# Antibody Substitutions Against an Erysipelotrichales Helix-Turn-Helix Protein

Target, a DNA-binding helix-turn-helix protein from Erysipelotrichales (possibly one domain of it): MATKKDFIDIIASKMEMMNITQTELAKKVGVSRRSMSSYMCKISEPSLETLARICKVCELDFNYIFGIIANEECISDLFLKQDEMQLVKLYRELDDVQKNKFIEVAESLNSVLKK

Starting antibody Fv, with heavy (HC) and light (LC) chains each numbered sequentially: VH: EVQLVQSGAEVKKPGASVKVSCKASGYTFTKKYMYWVRQAPGQGLEWIGEILAEDGDKNFNEKFKSRATLTVDTSTSTAYLELSSLRSEDTAVYYCARYGAPDYWGQGTLVTVSS VL: DIQMTQSPSSLSASVGDRVTITCKASQNIGKGLAWFQQKPGKAPKGLIYSASKRDSGVPSRFSGSGSGTDFTLTISSLQPEDFATYYCQQQSSDPLTFGQGTKVEIK

Backbone model:
């Protein structure tokens, strides 16, 4: 599970998925490459404003990343894996009747898979 | 654990070139700057420049920029410093170091330039 | 270039003494300062990064402080194995620059 320093690892993973290098991120965020390197090496921490800009560029939820920094137990429970988020997004597209049917089908499927 | 293992000592004549290698292990080679420092006998430390293997970003001390070449081979996790047009004042121990928290240093490579 | 000035250039001290080494930057470097220990014939070894953060393998008698332009490395109780030359390095802007070093000799 993520530790206080792991928010940099989450950012690094997202940069790799988006094919953004450290030097590109520094330019988009408006910090020097030396500052960005220091953040990525966990030597120094970005300001809240810089972190918000990093999250915007990396398409990361600032509140989620801030929860990692604060090491809050309940925020770590809100962390969804990418496949879990995909499921939540599909569910949220449904109306109330469809959501009920979705849950019914999911419960039935779980019963079969857990056997 | 981080380890930086450098090539062996070199003896060169003035006007020649030298190429020092630094093989890295114990961290993700592409994600952190590798920098080079030299130390003349009985003297302090002098930063030469750095390279990021991720995108080939290079930054030099202006004193060395015209004569120093920094390269990497990501398949072997090896960084190289090549210094051309050698002079007797280039006699020094050359170190590679990985920028991080903390920095880790190679064992050093003695380059002797003599007639 | 940012010039780093260490004081003193050398010192002699006894085992158990408190040793203080200072490093002054020619301009504001925030907390972008590292301290290194170098023993004769060896590569430098990191002691302190980010002005005050100690490597986990570094004895607690070593401490760093400061921000901006004025920085201090303190050895609270000097041990025989602390004979070495100590360097500060600014890691704020290029070129990265070192202080001239402080040689600590044990009586």
């Amino acid at each position: 599970m993520a530790t206080k320093k792991d928010f940099i690892d989450i950012i690094a993973s997202k940069m790799e998925m988006m094919n953004i290098t450290q030097t590109e991120l520094a330019k988009k965020v408006g910090v020097s490459r030396r500052s960005m390197s220091s953040y990525m090496c966990k030597i120094s921490e970005p300001s809240l404003e810089t972190l918000a800009r990093i999250c915007k560029v990396c398409e990361l939820d600032f509140n989620y990343i801030f929860g990692i920094i604060a090491n809050e137990e309940c925020i770590s429970d809100l962390f969804l894996k990418q496949d879990e988020m995909q499921l939540v997004k599909l569910y949220r597209e449904l109306d109330d009747v469809q959501k009920n049917k979705f849950i019914e089908v999911a419960e039935s499927l779980n019963s079969v898979l857990k056997k | 654990e981080v380890q930086l293992v450098q090539s062996g000592a070199e003896v060169k004549k003035p006007g020649a070139s030298v190429k020092v290698s630094c093989k890295a292990s114990g961290y993700t080679f592409t994600k952190k700057y590798m920098y080079w420092v030299r130390q003349a006998p009985g003297q302090g430390l002098e930063w030469i420049g750095e390279i990021l293997a991720e995108d080939g970003d290079k930054n030099f001390n202006e004193k060395f920029k015209s004569r120093a070449t920094l390269t990497v081979d990501t398949s072997t996790s090896t960084a190289y410093l090549e210094l051309s047009s050698l002079r007797s004042e280039d006699t020094a121990v050359y170190y590679c170091a990985r920028y991080g928290a903390p920095d880790y240093w190679g064992q050093g490579t003695l380059v002797t330039v003599s007639s | 270039d940012i010039q780093m000035t260490q004081s003193p250039s050398s010192l002699s001290a006894s085992v158990g003494d408190r040793v203080t080494i200072t490093c002054k930057a020619s301009q504001n470097i925030g907390k972008g300062l590292a301290w290194f220990q170098q023993k004769p014939g060896k590569a430098p070894k990191g002691l302190i990064y980010s002005a005050s953060k100690r490597d986990s393998g570094v004895p607690s008698r070593f401490s760093g402080s400061g921000s901006g332009t004025d920085f201090t490395l303190t050895i609270s109780s000097l041990q025989p194995e602390d004979f070495a030359t100590y360097y500060c390095q600014q890691q704020s802007s290029d070129p990265l620059t070192f202080g001239q070093g402080t040689k600590v000799e044990i009586k």

All structures and effects on binding described here were computed from a model's assessment of the interface, and none was measured.

## Round 1: LC S93->D

LC S93->D, in CDR-L3, strengthened predicted binding and became the parent for the next round. The serine had grazed target R34, while the aspartate made no steady contact, so direct contacts did not explain the gain. Extra negative charge near target R33 and R34 may have helped from a distance.

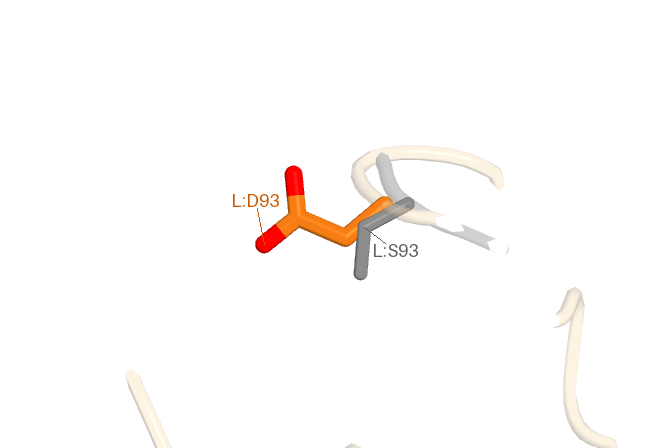
LC S93->D, with no target residue near enough to draw, in the close-up colours of gray for the old side chain, orange for the new and blue for the target. Each close-up shows one of several predicted models, with close polar atoms joined by dashes; the description keeps to bonds found in a majority of the models.

## Round 2: LC-unchanged substitution HC L52->D

With HC L52->D, in CDR-H2, predicted binding was far weaker, and the parent stood. The leucine had rested against target Q22, but the variant could not be placed with confidence. Aspartate probably removed useful nonpolar surface and crowded another charge into an already acidic loop.

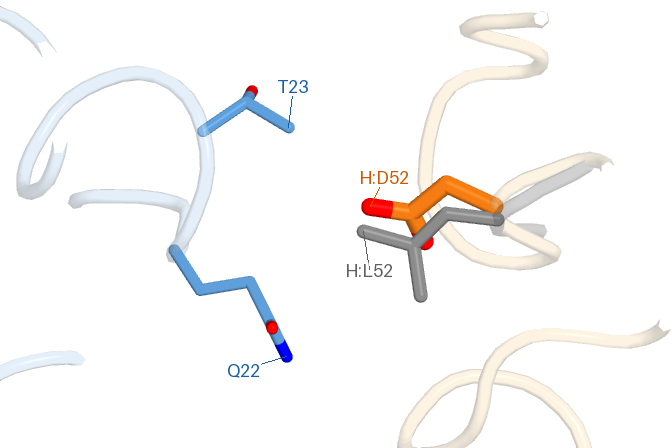
HC L52->D beside target Q22 and T23, with the variant laid onto the parent's pose.

## Round 3: HC D55->A, N59->D and Y99->G

Combining HC D55->A and N59->D in CDR-H2 with HC Y99->G in CDR-H3 greatly weakened predicted binding, and none was kept. In the parent, HC D55 had hydrogen-bonded to target T21 and T23, HC N59 had lain against target R33, and HC Y99 had covered target S37, C41 and I43.

No reliable pose emerged for the variant. Alanine cannot make those side-chain hydrogen bonds and glycine cannot fill a ring's space, but the loss could not be assigned to any one substitution.

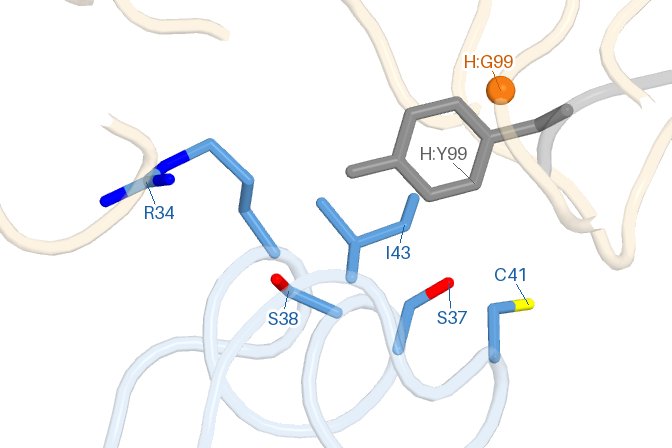
HC Y99->G with target R34, S37, S38, C41 and I43.

## Round 4: HC K31->R and LC G32->M

HC K31->R in CDR-H1 and LC G32->M in CDR-L1 gave stronger predicted binding, and both were carried forward. The arginine preserved the lysine's salt bridge to target E16 and backbone hydrogen bond to target Q22, and added packing against target A12 and E16. The methionine brushed target S38, I43 and S44, where glycine had made no steady contact.

Either larger side chain could have helped by covering more surface. The gain came despite HC L52 losing its packing on target Q22.

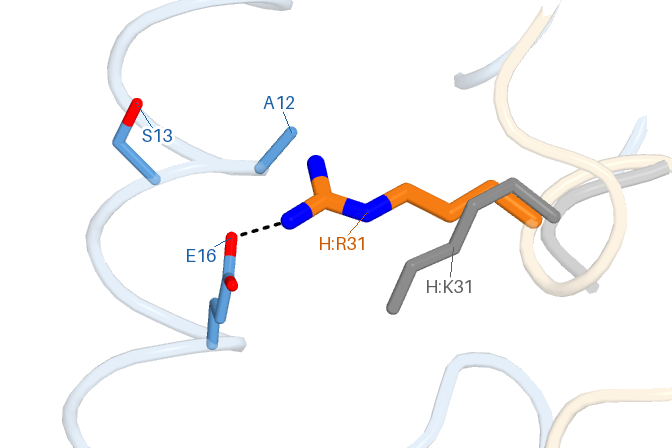
HC K31->R with target A12, S13 and E16.

## Round 5: HC R31->K, Y33->R and Y99->W

Predicted binding weakened with HC R31->K and Y33->R in CDR-H1 plus HC Y99->W, so the parent was retained. The restored lysine held only the backbone bond to target Q22. The tryptophan gained target R34 and S38 but gave up target C41.

HC Y33 had hydrogen-bonded to target R33 and packed against it and target S37. Its replacement bonded to target S37 but put a positive charge beside target R33, which lost its salt bridges to HC E50 and LC D94. Repulsion was a plausible cause, though not an isolated one.

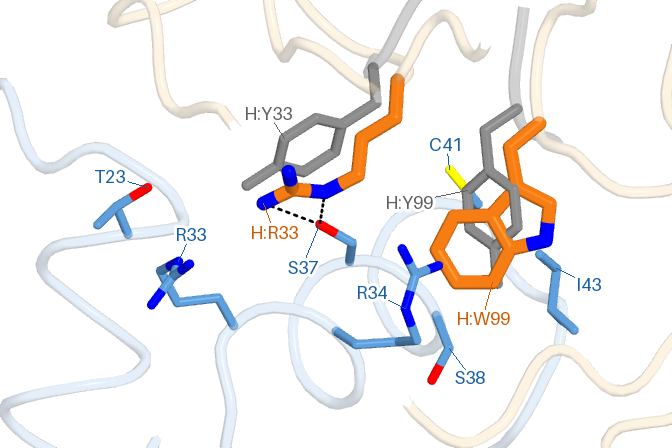
HC Y99->W and Y33->R with target T23, R33, R34, S37, S38, C41 and I43.

## Round 6: HC K58->I

HC K58->I, in CDR-H2, left predicted binding about the same and was not adopted. Neither side chain touched the target steadily. HC N59 gained a hydrogen bond to target R33, while HC R31 and Y33 each lost a packing contact, with no evident net effect.

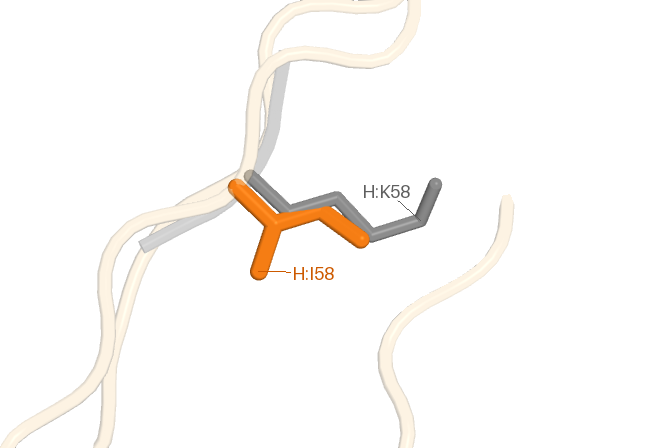
HC K58->I, with no target residue close enough to show.

## Round 7: HC Y33->F

The single substitution HC Y33->F weakened predicted binding and was dropped. Phenylalanine still lay against target S37, but lost both the hydrogen bond and the packing with target R33. That arginine gained packing from HC D57 and lost its salt bridge to LC D94. Since only a hydroxyl had been removed, the polar tip of tyrosine appeared to help organize the contacts around target R33.

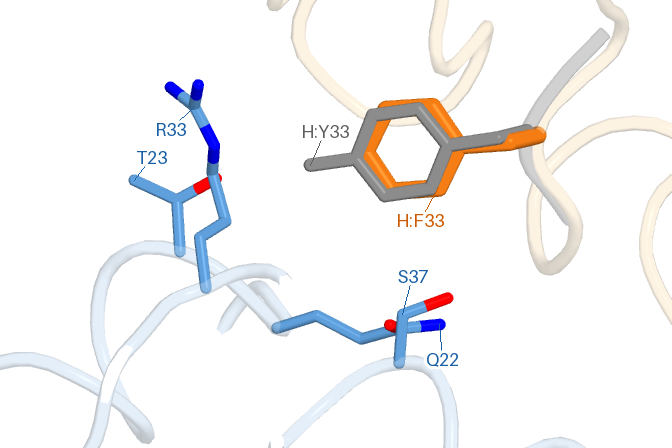
HC Y33->F with target Q22, T23, R33 and S37.

## Round 8: LC M32->F and D93->V

For LC M32->F with LC D93->V, predicted binding was weaker, and the parent stayed. The phenylalanine settled on target S44, replacing methionine's light touches across three residues. The valine made no steady contact, whereas the aspartate in this parent had grazed target R34.

HC Y33 also lost its hold on target R33, although HC N59 and Y99 gained hydrogen bonds. Removing the negative charge may have undone the benefit of round 1, but the rigid ring could equally have been responsible.

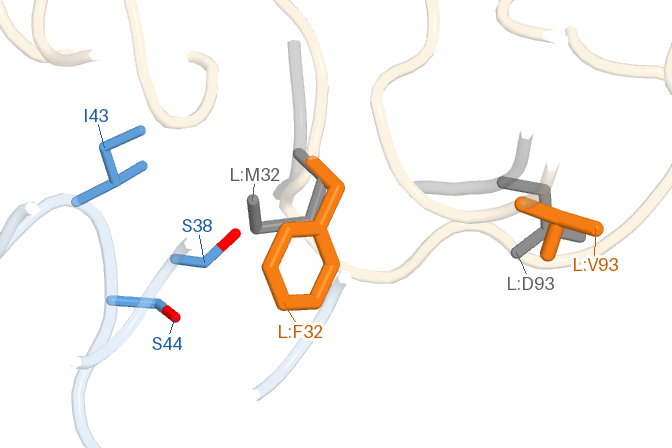
LC M32->F and D93->V with target S38, I43 and S44.

## Round 9: HC Y99->H and LC L96->F

HC Y99->H, paired with LC L96->F in CDR-L3, led to weaker predicted binding, and neither was kept. Histidine reached only target I43, leaving the contacts with target S37 and C41 unmade. Phenylalanine packed against target R34 as leucine had.

Target R33 lost its contacts with HC Y33 and its salt bridge to HC D57, while HC N59 and LC S50 gained hydrogen bonds. The smaller, more polar histidine probably covered its patch less well, though the pairing left this uncertain.

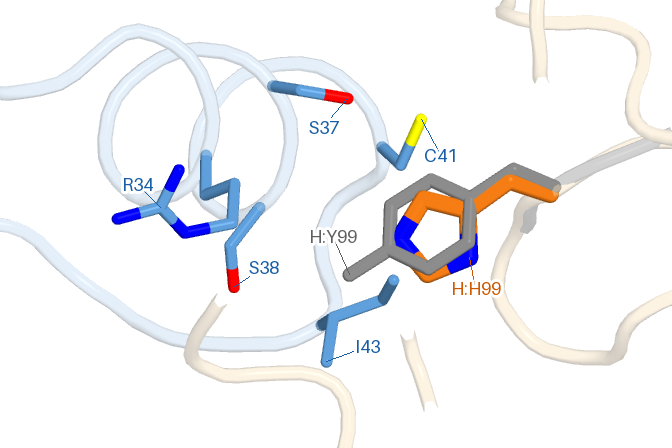
HC Y99->H with target R34, S37, S38, C41 and I43.

## Round 10: LC G30->Y

Predicted binding was essentially unchanged by LC G30->Y, in CDR-L1, so the parent remained. Neither residue made steady contact with the target, and the added ring apparently had nothing to pack against.

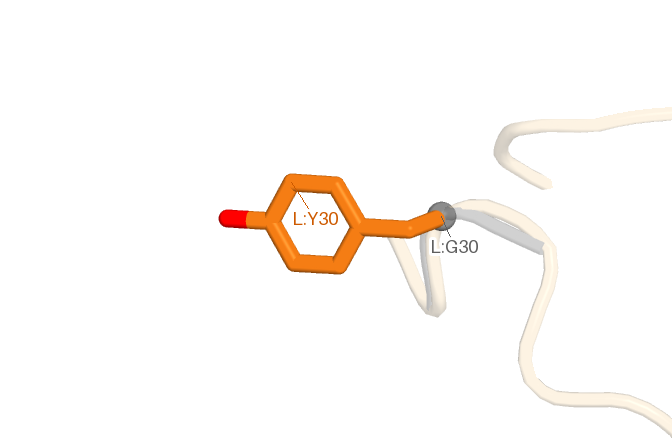
LC G30->Y, with no target residue within drawing range.

## Round 11: LC Y49->M and L96->E

The framework substitution LC Y49->M, together with LC L96->E, made little difference to predicted binding and was not carried forward. Methionine took over tyrosine's packing on target I43, and glutamate replaced leucine's packing on target R34 with a salt bridge.

The cost of taking a charge out of water may have offset the new bridge. Other contacts shifted too, including a gained bond from LC K53 to the backbone of target K42. HC Y33 lost its hydrogen bond to target R33, suggesting that this bond alone did not account for round 7.

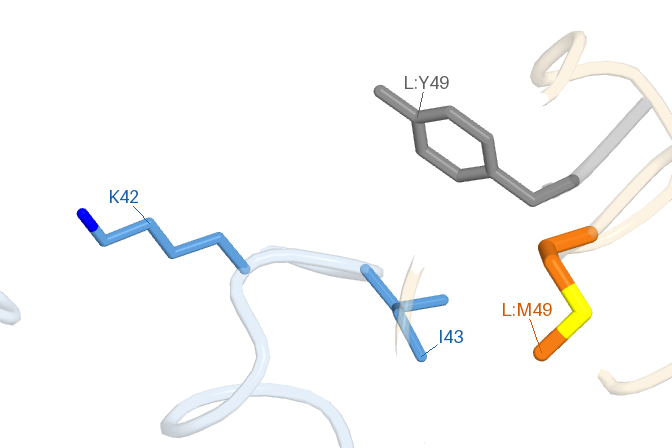
LC Y49->M with target K42 and I43.

## Round 12: HC T28->K, HC K32->Y and LC D55->A

HC T28->K and K32->Y in CDR-H1, with LC D55->A in CDR-L2, produced stronger predicted binding, and all three entered the parent. The new lysine formed a salt bridge with target E16, where threonine had made no steady contact. The tyrosine packed on target C41 as the old lysine had, perhaps offering a better surface for that fairly nonpolar residue. Neither residue at LC 55 touched the target steadily.

HC Y99 added packing on target R34 and a hydrogen bond to target S38, and HC N59 replaced HC Y33 as a hydrogen-bond partner of target R33. No substitution could be credited alone.

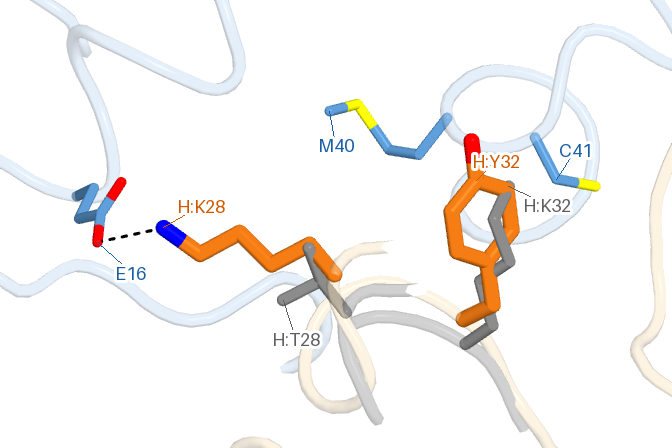
HC K32->Y and T28->K with target E16, M40 and C41.

## Round 13: HC Y33->R, HC E54->Q and LC D94->T

Predicted binding became much weaker with HC Y33->R, HC E54->Q in CDR-H2 and LC D94->T in CDR-L3, and the parent was kept. The glutamine preserved glutamate's packing on target T21 and hydrogen bond to the backbone of target Q22. The threonine, however, only grazed target R34, where aspartate had bridged both target R33 and R34.

The new arginine bonded to target S37 but sat near both of those positive charges. Adding repulsion while removing attraction probably explained much of the loss, consistent with round 5.

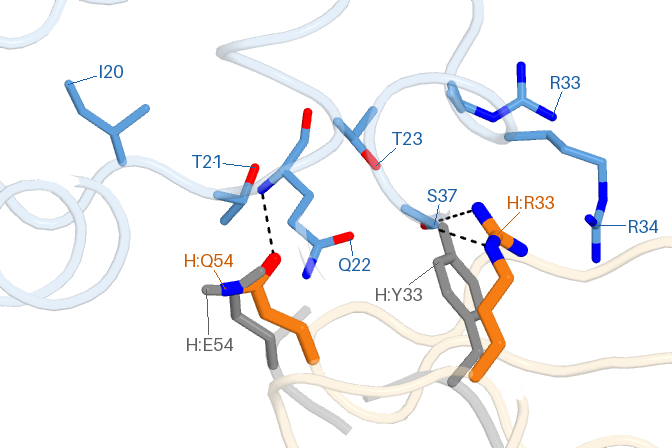
HC Y33->R and E54->Q with target I20, T21, Q22, T23, R33, R34 and S37.

## Round 14: LC R54->L

LC R54->L, in CDR-L2, had no clear effect on predicted binding and was set aside. Neither residue contacted the target steadily, so this charge seemed to matter little.

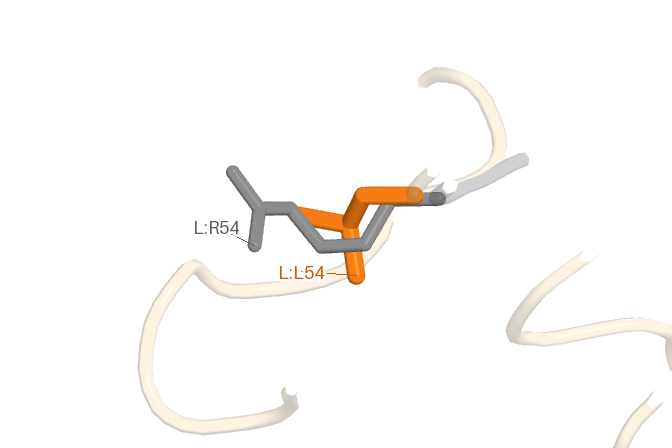
LC R54->L, with no target residue near enough to appear.

## Round 15: LC K31->S and R54->L

With LC K31->S in CDR-L1 and LC R54->L together, predicted binding held level, and the parent was unchanged. Neither position made steady contact before or after. Removing positive charge away from the target's arginines apparently offered no advantage.

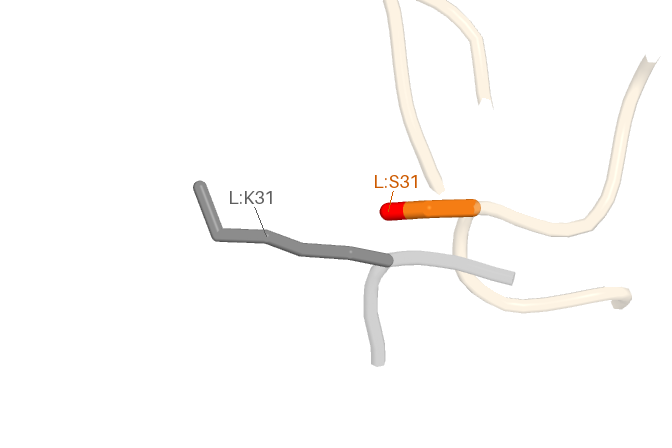
LC K31->S, with no target residue close enough to draw.

## The resulting design

The best design overall came from round 12: VH: EVQLVQSGAEVKKPGASVKVSCKASGYKFTRYYMYWVRQAPGQGLEWIGEILAEDGDKNFNEKFKSRATLTVDTSTSTAYLELSSLRSEDTAVYYCARYGAPDYWGQGTLVTVSS VL: DIQMTQSPSSLSASVGDRVTITCKASQNIGKMLAWFQQKPGKAPKGLIYSASKRASGVPSRFSGSGSGTDFTLTISSLQPEDFATYYCQQQSDDPLTFGQGTKVEIK

It carried HC T28->K, K31->R and K32->Y, and LC G32->M, D55->A and S93->D. Its predicted binding was far stronger than that of the starting antibody, with moderate confidence in the modelled interface.

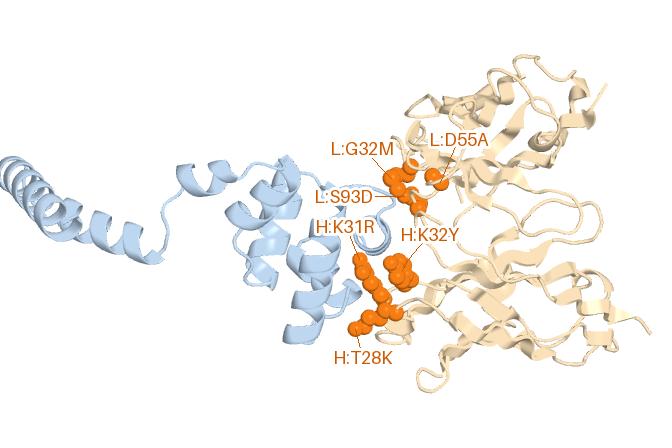
The final complex, with the target pale blue, the binder pale orange and the side chains that differ from the start as orange spheres.

## What the predictions favor

At the helical target residues R33 and R34, the predictions favored acidic partners at HC E50, HC D57 and LC D94, supported by HC N59 and LC L96. Tyrosine at HC 33 did better than phenylalanine.

Across target S37, S38, C41 and I43, the favored design used HC Y99 for broad packing and a hydrogen bond, with HC Y32 on target C41 and LC M32 on target S44. HC A101 and LC S50 bonded to the target backbone at C41 and I43, respectively.

Target T21, Q22 and T23 were suited by nonpolar HC L52 alongside the hydrogen-bonding HC E54 and D55. Target E16 appeared to welcome a long basic side chain from CDR-H1, finally HC K28, while HC R31 kept its backbone bond to target Q22.

The clearest change to avoid was aspartate at HC 52. Arginine at HC 33, loss of the acid at LC 94 and every replacement of HC Y99 also appeared only in designs with weaker predicted binding, though always alongside other substitutions. Changes confined to HC 58 or LC 30, 31 and 54 offered no predicted benefit.